Mutating a nanobody against a Nocardia recombinase

The target is a resolvase/invertase-type recombinase catalytic domain-containing protein from Nocardia.

Target sequence: MTSPHPAARATSGVPDPYRADTRARPHRVKLPPLCYGYVRTDLIDTDRIGEFDEELALIARVQFGHELAGVFHEPPPQNCQLPPALVCLATECARAEANMILTPVGHLSGLAVARMSILDYLAAKTPAHVIEIRMTT

Starting nanobody, numbered sequentially along the chain: QVQLVETGGGLVQPGGSLRLSCTASGFTGSPKPYTWYRQAPGKQRELVAVILSLFGYINYTDSVRGRFTISRDNTKNMVYLQMNSLKPEDTAVYYCNVNRDKSWGQGTQVTVSS

The two are predicted to dock like this:
Amino acid sequence: MTSPHPAARATSGVPDPYRADTRARPHRVKLPPLCYGYVRTDLIDTDRIGEFDEELALIARVQFGHELAGVFHEPPPQNCQLPPALVCLATECARAEANMILTPVGHLSGLAVARMSILDYLAAKTPAHVIEIRMTT
Amino acid sequence: QVQLVETGGGLVQPGGSLRLSCTASGFTGSPKPYTWYRQAPGKQRELVAVILSLFGYINYTDSVRGRFTISRDNTKNMVYLQMNSLKPEDTAVYYCNVNRDKSWGQGTQVTVSS
């Protein structure tokens, strides 16, 4: 009997409820390095979440030459566990071998888990470099 | 539905200046990110400048940095590209865009020639 690893991999193919895809239409065949975004919904106007995703995608392309494959939207934190969308982000970044994670400054702070512990977790679980984007005016 | 109209192009001598305008119509709501692209004859369309609304991010392609300035007037839903110290290689049709893959206008021709 093989291990239950196939079941875990099968569930990894299920759409992630926290993820919104941001990729441009696929008429371009050359793929730049991939990145993902992370956004806390309790820190933004959720009616404008699509605008946050689009602006992160532009930053990824223009400043870093990366394609933003998706943005993980963290629901308001409820307890002292690792944030669930952050865990899904880490899993996807590991699976996809993502190069970069983009997140607004402050979105990794003020959680039950300290920001440095989150950064250590992402560094341990993913090949991605975390970039915090300052929001100015 | 959104329409974008580019204006302000023309013929100018090297070292001259032009100011392009992008007028958005057909929408209300939050300010959106704007980009300027250009396409020279026989070349692919290339990004020139970007101005974001939520992040306040502004950036330029290296060939225009220091010469071009993107700006916006949110009260009029207008975006501008001030082009100074123009060079023959800046000759192109300039487009603004508000979405990554939709809603292209006719563009405005910029020709830099003696």

Structures and outcomes here are computed rather than measured, with each effect on binding read from a predicted complex.

1. What happens when the binder's Ser30 goes to Asn and Leu54 to Asp? Result: the pair is predicted to be harmful, and the starting design remains the parent. Leu54, in CDR2, lies against target Arg48, Glu51, Phe52 and Glu55, whereas the variant cannot be placed reliably. A carboxylate between two glutamates is a plausible cause, though the CDR1 mutation may contribute.

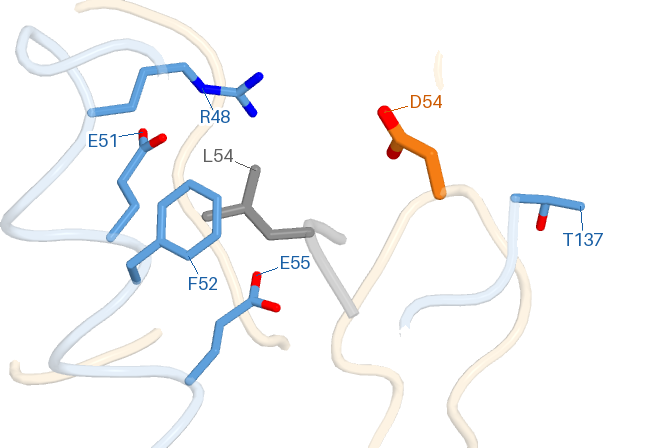
Leu54 to Asp, overlaid on the parent's pose near target Arg48, Glu51, Phe52 and Glu55, with the old side chain gray, the new one orange and target residues blue. Throughout, dashed lines are the polar contacts of just the one model drawn; the text follows the consensus of the predictions, so the two can differ.

2. How does the binder fare with Val50 to Leu in CDR2? Result: the predicted effect is positive, and this variant becomes the parent. Both side chains touch target Val62, and binder Gly56 gains a backbone hydrogen bond with target Arg134. The longer hydrophobic side chain may seat the loop more favorably.

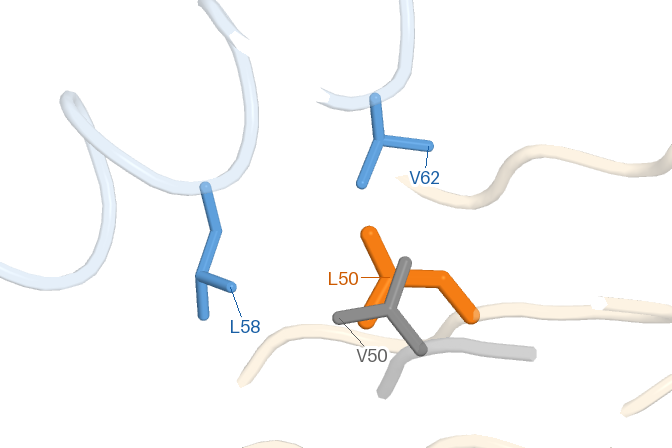
Val50 to Leu, with target Leu58 and Val62.

3. What does Phe55 to Asn do in CDR2? Result: it is predicted to diminish binding sharply and is dropped. The ring nestles among target Phe52, Glu55, Leu56, Ile59, Pro104, Ile133 and Met135. With Asn, no convincing complex emerges, probably because a small polar amide cannot fill this largely hydrophobic pocket.

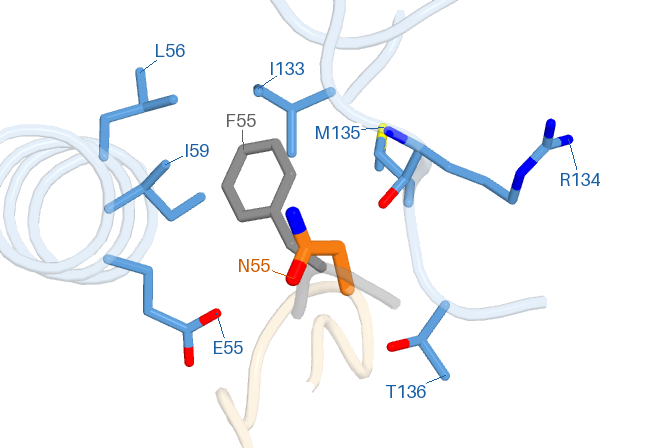
Phe55 to Asn, overlaid on the parent's pose near target Leu56, Ile59, Ile133 and Met135.

4. What follows from Thr28 to Gly in CDR1 and Tyr57 to Phe in CDR2? Result: together they are predicted to be helpful, and both are kept. Removing the hydroxyl costs a hydrogen bond to target Gln63, but the ring still meets Ile59 and Gln63 and now reaches Val62. Binder position 28 makes no consistent contact either way, so better ring packing is a likely explanation, though not an isolated one.

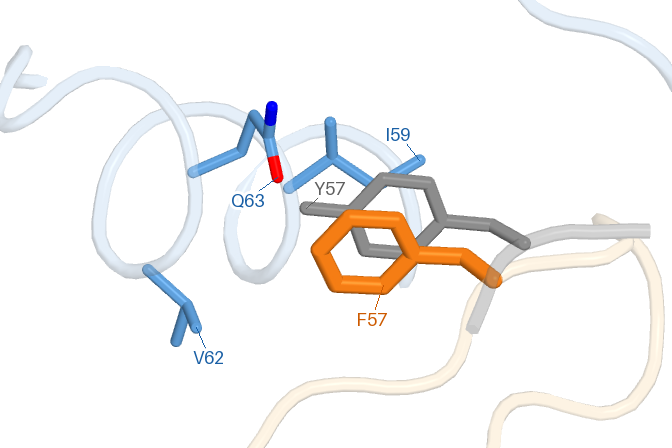
Tyr57 to Phe, with target Ile59, Val62 and Gln63.

5. What if the binder's Leu50 goes to Lys? Result: the predicted effect is negative, so Leu stays. In this parent it spans target Leu58 and Val62, while Lys touches only Leu58. The binder also loses Lys32's salt bridge to target Glu51, Pro33's contact with Glu55 and Gly56's bond to Arg134. A charge on this hydrophobic patch may shift the whole fit.

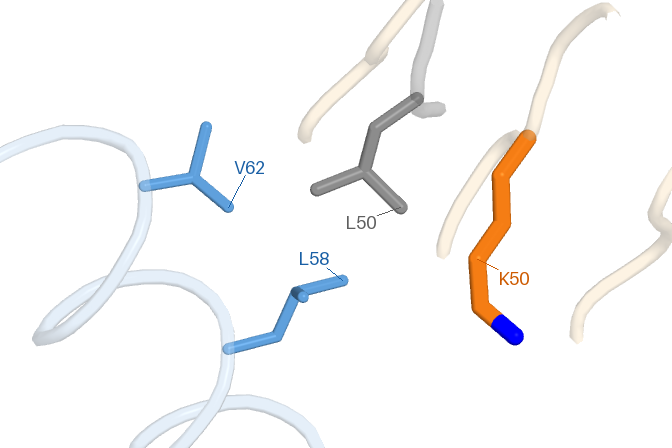
Leu50 to Lys, with target Leu58 and Val62.

6. How do Leu50 to Phe and Leu54 to Pro affect the binder? Result: they are predicted to be very harmful, and neither is kept. No dependable pose is found. Leu54 hydrogen-bonds through its backbone to target Glu55 and Thr136, which proline, rigid and lacking an amide hydrogen, could disrupt. Phe might also crowd target Leu58 and Val62.

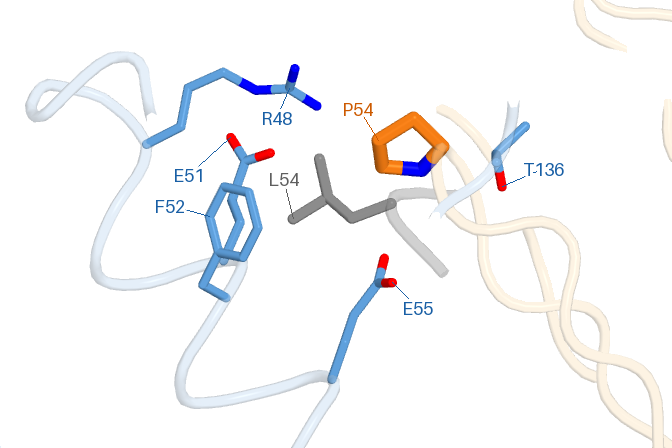
Leu54 to Pro, overlaid on the parent's pose near target Phe52, Glu55 and Thr136.

7. What comes of Gly56 to Glu in CDR2? Result: it is predicted to boost binding and joins the parent. The backbone bond to target Arg134 survives, and the new side chain rests against that arginine and forms a salt bridge with it. This charge pairing appears to outweigh binder Phe57's lost contact with target Val62.

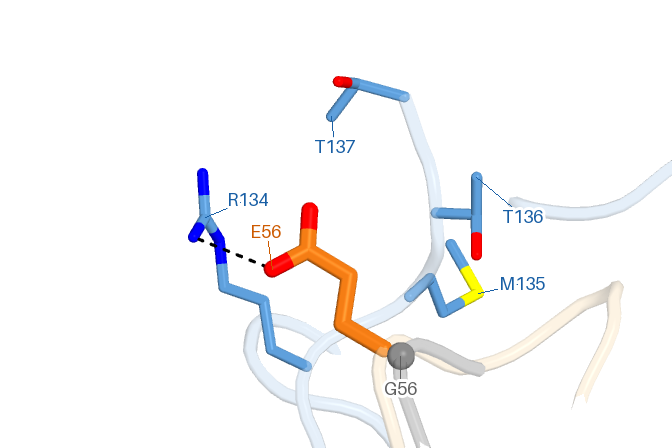
Gly56 to Glu, with target Arg134, Met135, Thr136 and Thr137.

8. What about Ser30 to Tyr with Leu52 to Ile in the binder? Result: this variant is predicted to diminish binding and is set aside. Tyr leans on target Arg48, which Ser only grazes. However, Ile52 loses Leu's contact with target Leu58, and binder Phe55 loses its backbone bond to target Glu55, suggesting a disturbed CDR2.

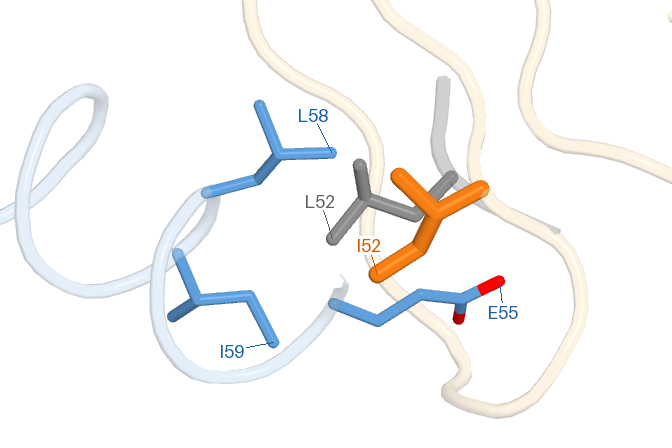
Leu52 to Ile, with target Glu55, Leu58 and Ile59.

9. What does the binder's Leu52 to Ile do alone? Result: the predicted effect is again negative, and the parent stands. The same contacts with target Leu58 and Glu55 disappear, so these losses do not require Tyr30. Ile branches closer to the backbone than Leu, which may suit this stretch of target helix less well.

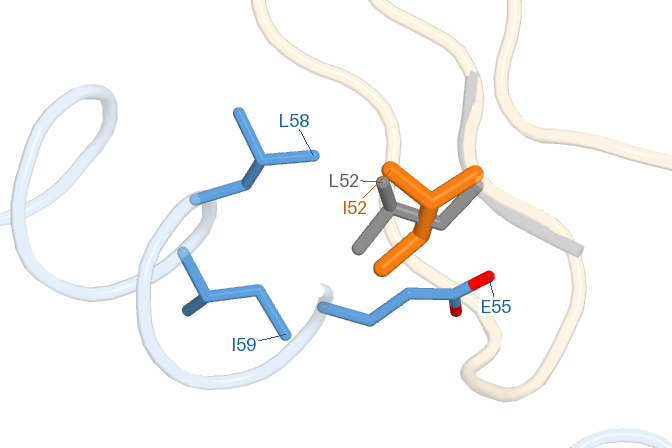
Leu52 to Ile alone, with target Glu55, Leu58 and Ile59.

10. How does CDR2 respond to Phe55 to Gly and Asn59 to Asp? Result: the predicted effect is strongly negative, and both are discarded. The binder's placement becomes uncertain. Gly would leave the hydrophobic pocket empty, while Asp adds a charge where Asn touches target Val62 and hydrogen-bonds to Gln63. Variant 3 suggests that losing the ring could be enough.

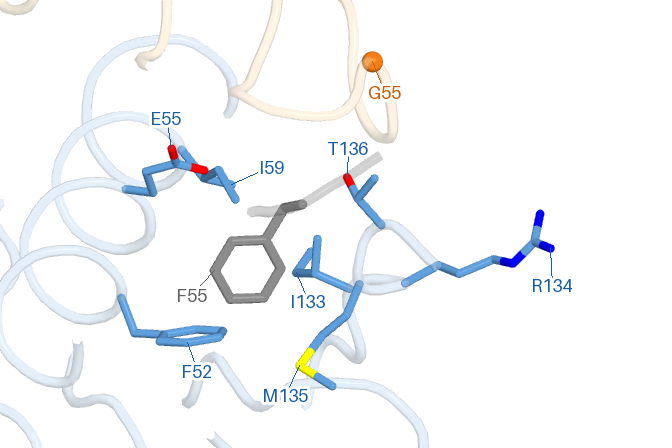
Phe55 to Gly, overlaid on the parent's pose near target Phe52, Ile59, Ile133 and Met135.

11. What is the effect of Ser30 to Glu in CDR1? Result: it is predicted to be harmless but no real gain, so Ser stays. Ser only brushes target Arg48 and Glu51, whereas Glu lies against Arg48 and makes a salt bridge. The cost of shedding water, or repulsion from Glu51, may cancel the benefit.

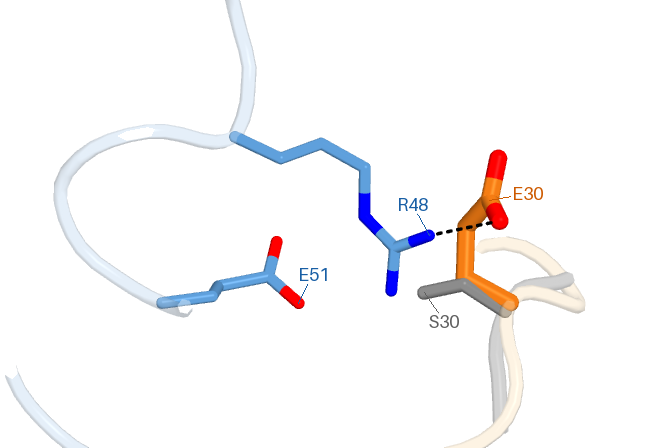
Ser30 to Glu, with target Arg48 and Glu51.

12. Where do Leu52 to Pro and Asn59 to Leu take the binder? Result: they are predicted to diminish binding greatly and are left behind. Leu52 covers target Glu55, Leu58 and Ile59, but Pro scarcely reaches Glu55, and binder Phe55 loses its backbone bonds to target Glu55 and Thr136. Leu59 touches target Val62 and Gln63 without Asn's hydrogen bond. Proline may distort the loop, though either mutation could contribute.

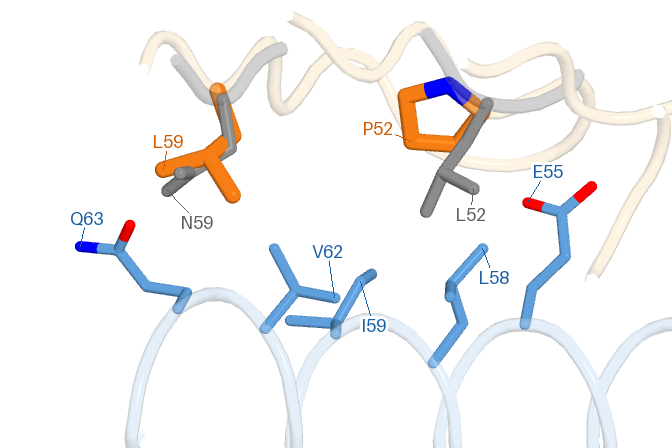
Leu52 to Pro and Asn59 to Leu, with target Glu55, Leu58, Ile59, Val62 and Gln63.

13. What happens with Leu54 to Arg and Phe55 to Tyr in CDR2? Result: the combination is predicted to be very harmful, leaving the parent unchanged. The variant finds no trustworthy binding position. Arg would bring a positive charge near target Arg48 and Phe52, and Tyr would push a hydroxyl into the hydrophobic pocket, but their effects cannot be separated.

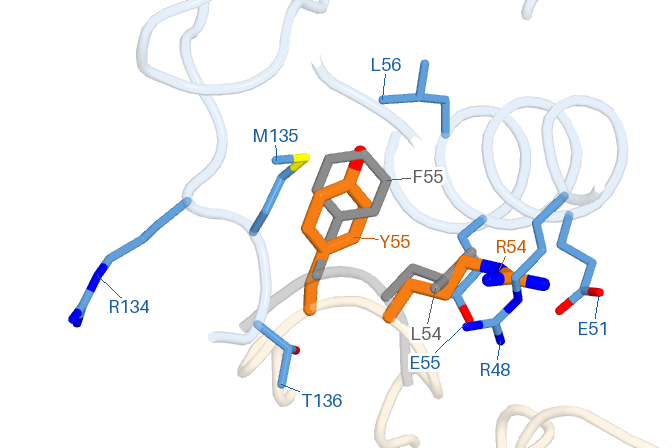
Leu54 to Arg and Phe55 to Tyr, overlaid on the parent's pose near target Arg48, Glu51, Leu56 and Met135.

14. How do the binder's Ser53 to Ala and Asn59 to Trp fare? Result: they are predicted to boost binding, and both carry forward. Ala gives up Ser's side-chain hydrogen bond to target Glu55 but keeps the backbone bonds to Glu55 and Thr136. Trp stays against target Val62, trading a hydrogen bond to Gln63 for one to Val62's backbone, and binder Phe57 regains contact with Val62. Fuller coverage there may explain the gain, although neither mutation is tested alone.

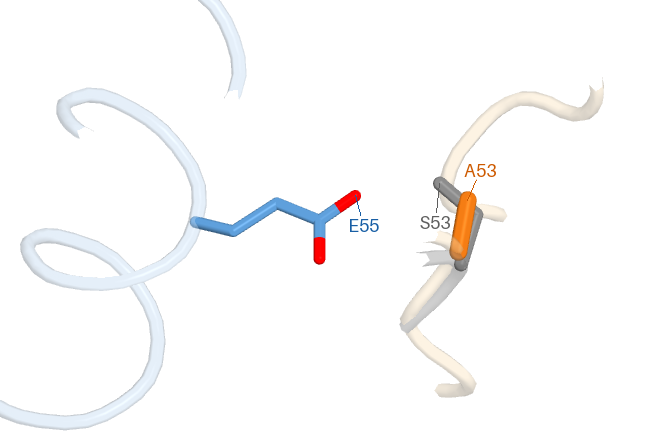
Ser53 to Ala, with target Glu55.

15. What do Leu52 to Tyr and Phe55 to Arg do to the binder? Result: a large negative effect is predicted, and neither is adopted. The complex can no longer be modelled with confidence. Tyr may be too bulky against target Glu55, Leu58 and Ile59, and Arg would bury a charge in the hydrophobic pocket.

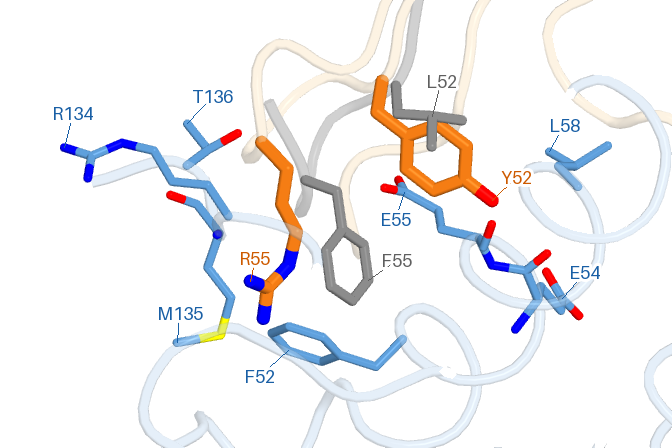
Leu52 to Tyr and Phe55 to Arg, overlaid on the parent's pose near target Phe52, Glu55, Leu58 and Met135.

16. What if the binder takes Phe55 to Trp and Phe57 to Gly? Result: this variant is predicted to be very harmful and is rejected. Trp still occupies the pocket, though it hydrogen-bonds to the backbone of target Phe52 instead of packing against that residue. Gly57 gives up the ring's contacts with target Ile59, Val62 and Gln63, and binder Leu50 also loses Val62. Uncovering this patch may be the main cost, so Trp's own effect remains unclear.

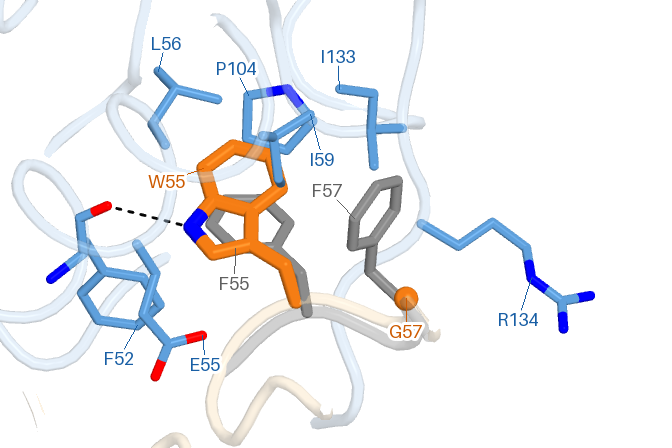
Phe55 to Trp and Phe57 to Gly, with target Phe52, Leu56, Ile59, Pro104 and Ile133.

The best design is variant 14, predicted to bind far better than the start, with a confidently modelled interface. It carries Thr28 to Gly, Val50 to Leu, Ser53 to Ala, Gly56 to Glu, Tyr57 to Phe and Asn59 to Trp.

Final sequence: QVQLVETGGGLVQPGGSLRLSCTASGFGGSPKPYTWYRQAPGKQRELVALILALFEFIWYTDSVRGRFTISRDNTKNMVYLQMNSLKPEDTAVYYCNVNRDKSWGQGTQVTVSS

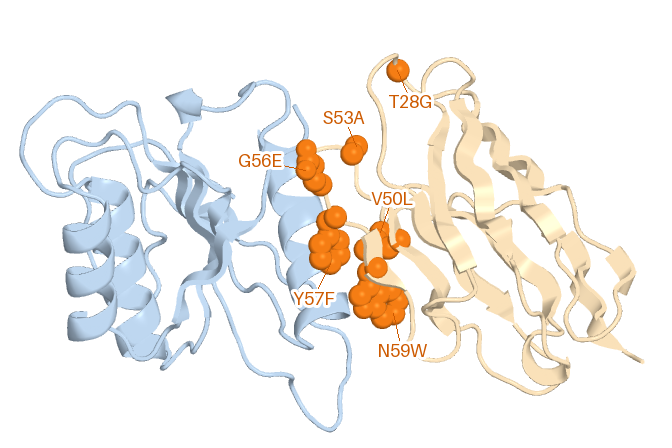
The final complex, with the target pale blue, the binder pale orange and side chains that differ from the start as orange spheres.

The predictions favor an interface carried by CDR2. Binder Phe55 fills the pocket lined by target Phe52, Leu56, Ile59, Pro104, Ile133 and Met135, while binder leucines at 50, 52 and 54 cover the neighboring helix. The backbone of binder residues 53 to 55 hydrogen-bonds to target Glu55 and Thr136, and an acidic side chain at binder position 56 pairs with target Arg134. Aromatic Phe57 and Trp59, each introduced alongside another mutation, appear to suit the surface around target Val62.

The predictions disfavor Lys at binder position 50, Ile at 52 and Asn at 55. Paired mutations also caution against proline at 52 or 54, charge at 54, other replacements for Phe55 and removing the ring at 57. An extra salt bridge from binder position 30 brings no clear predicted benefit.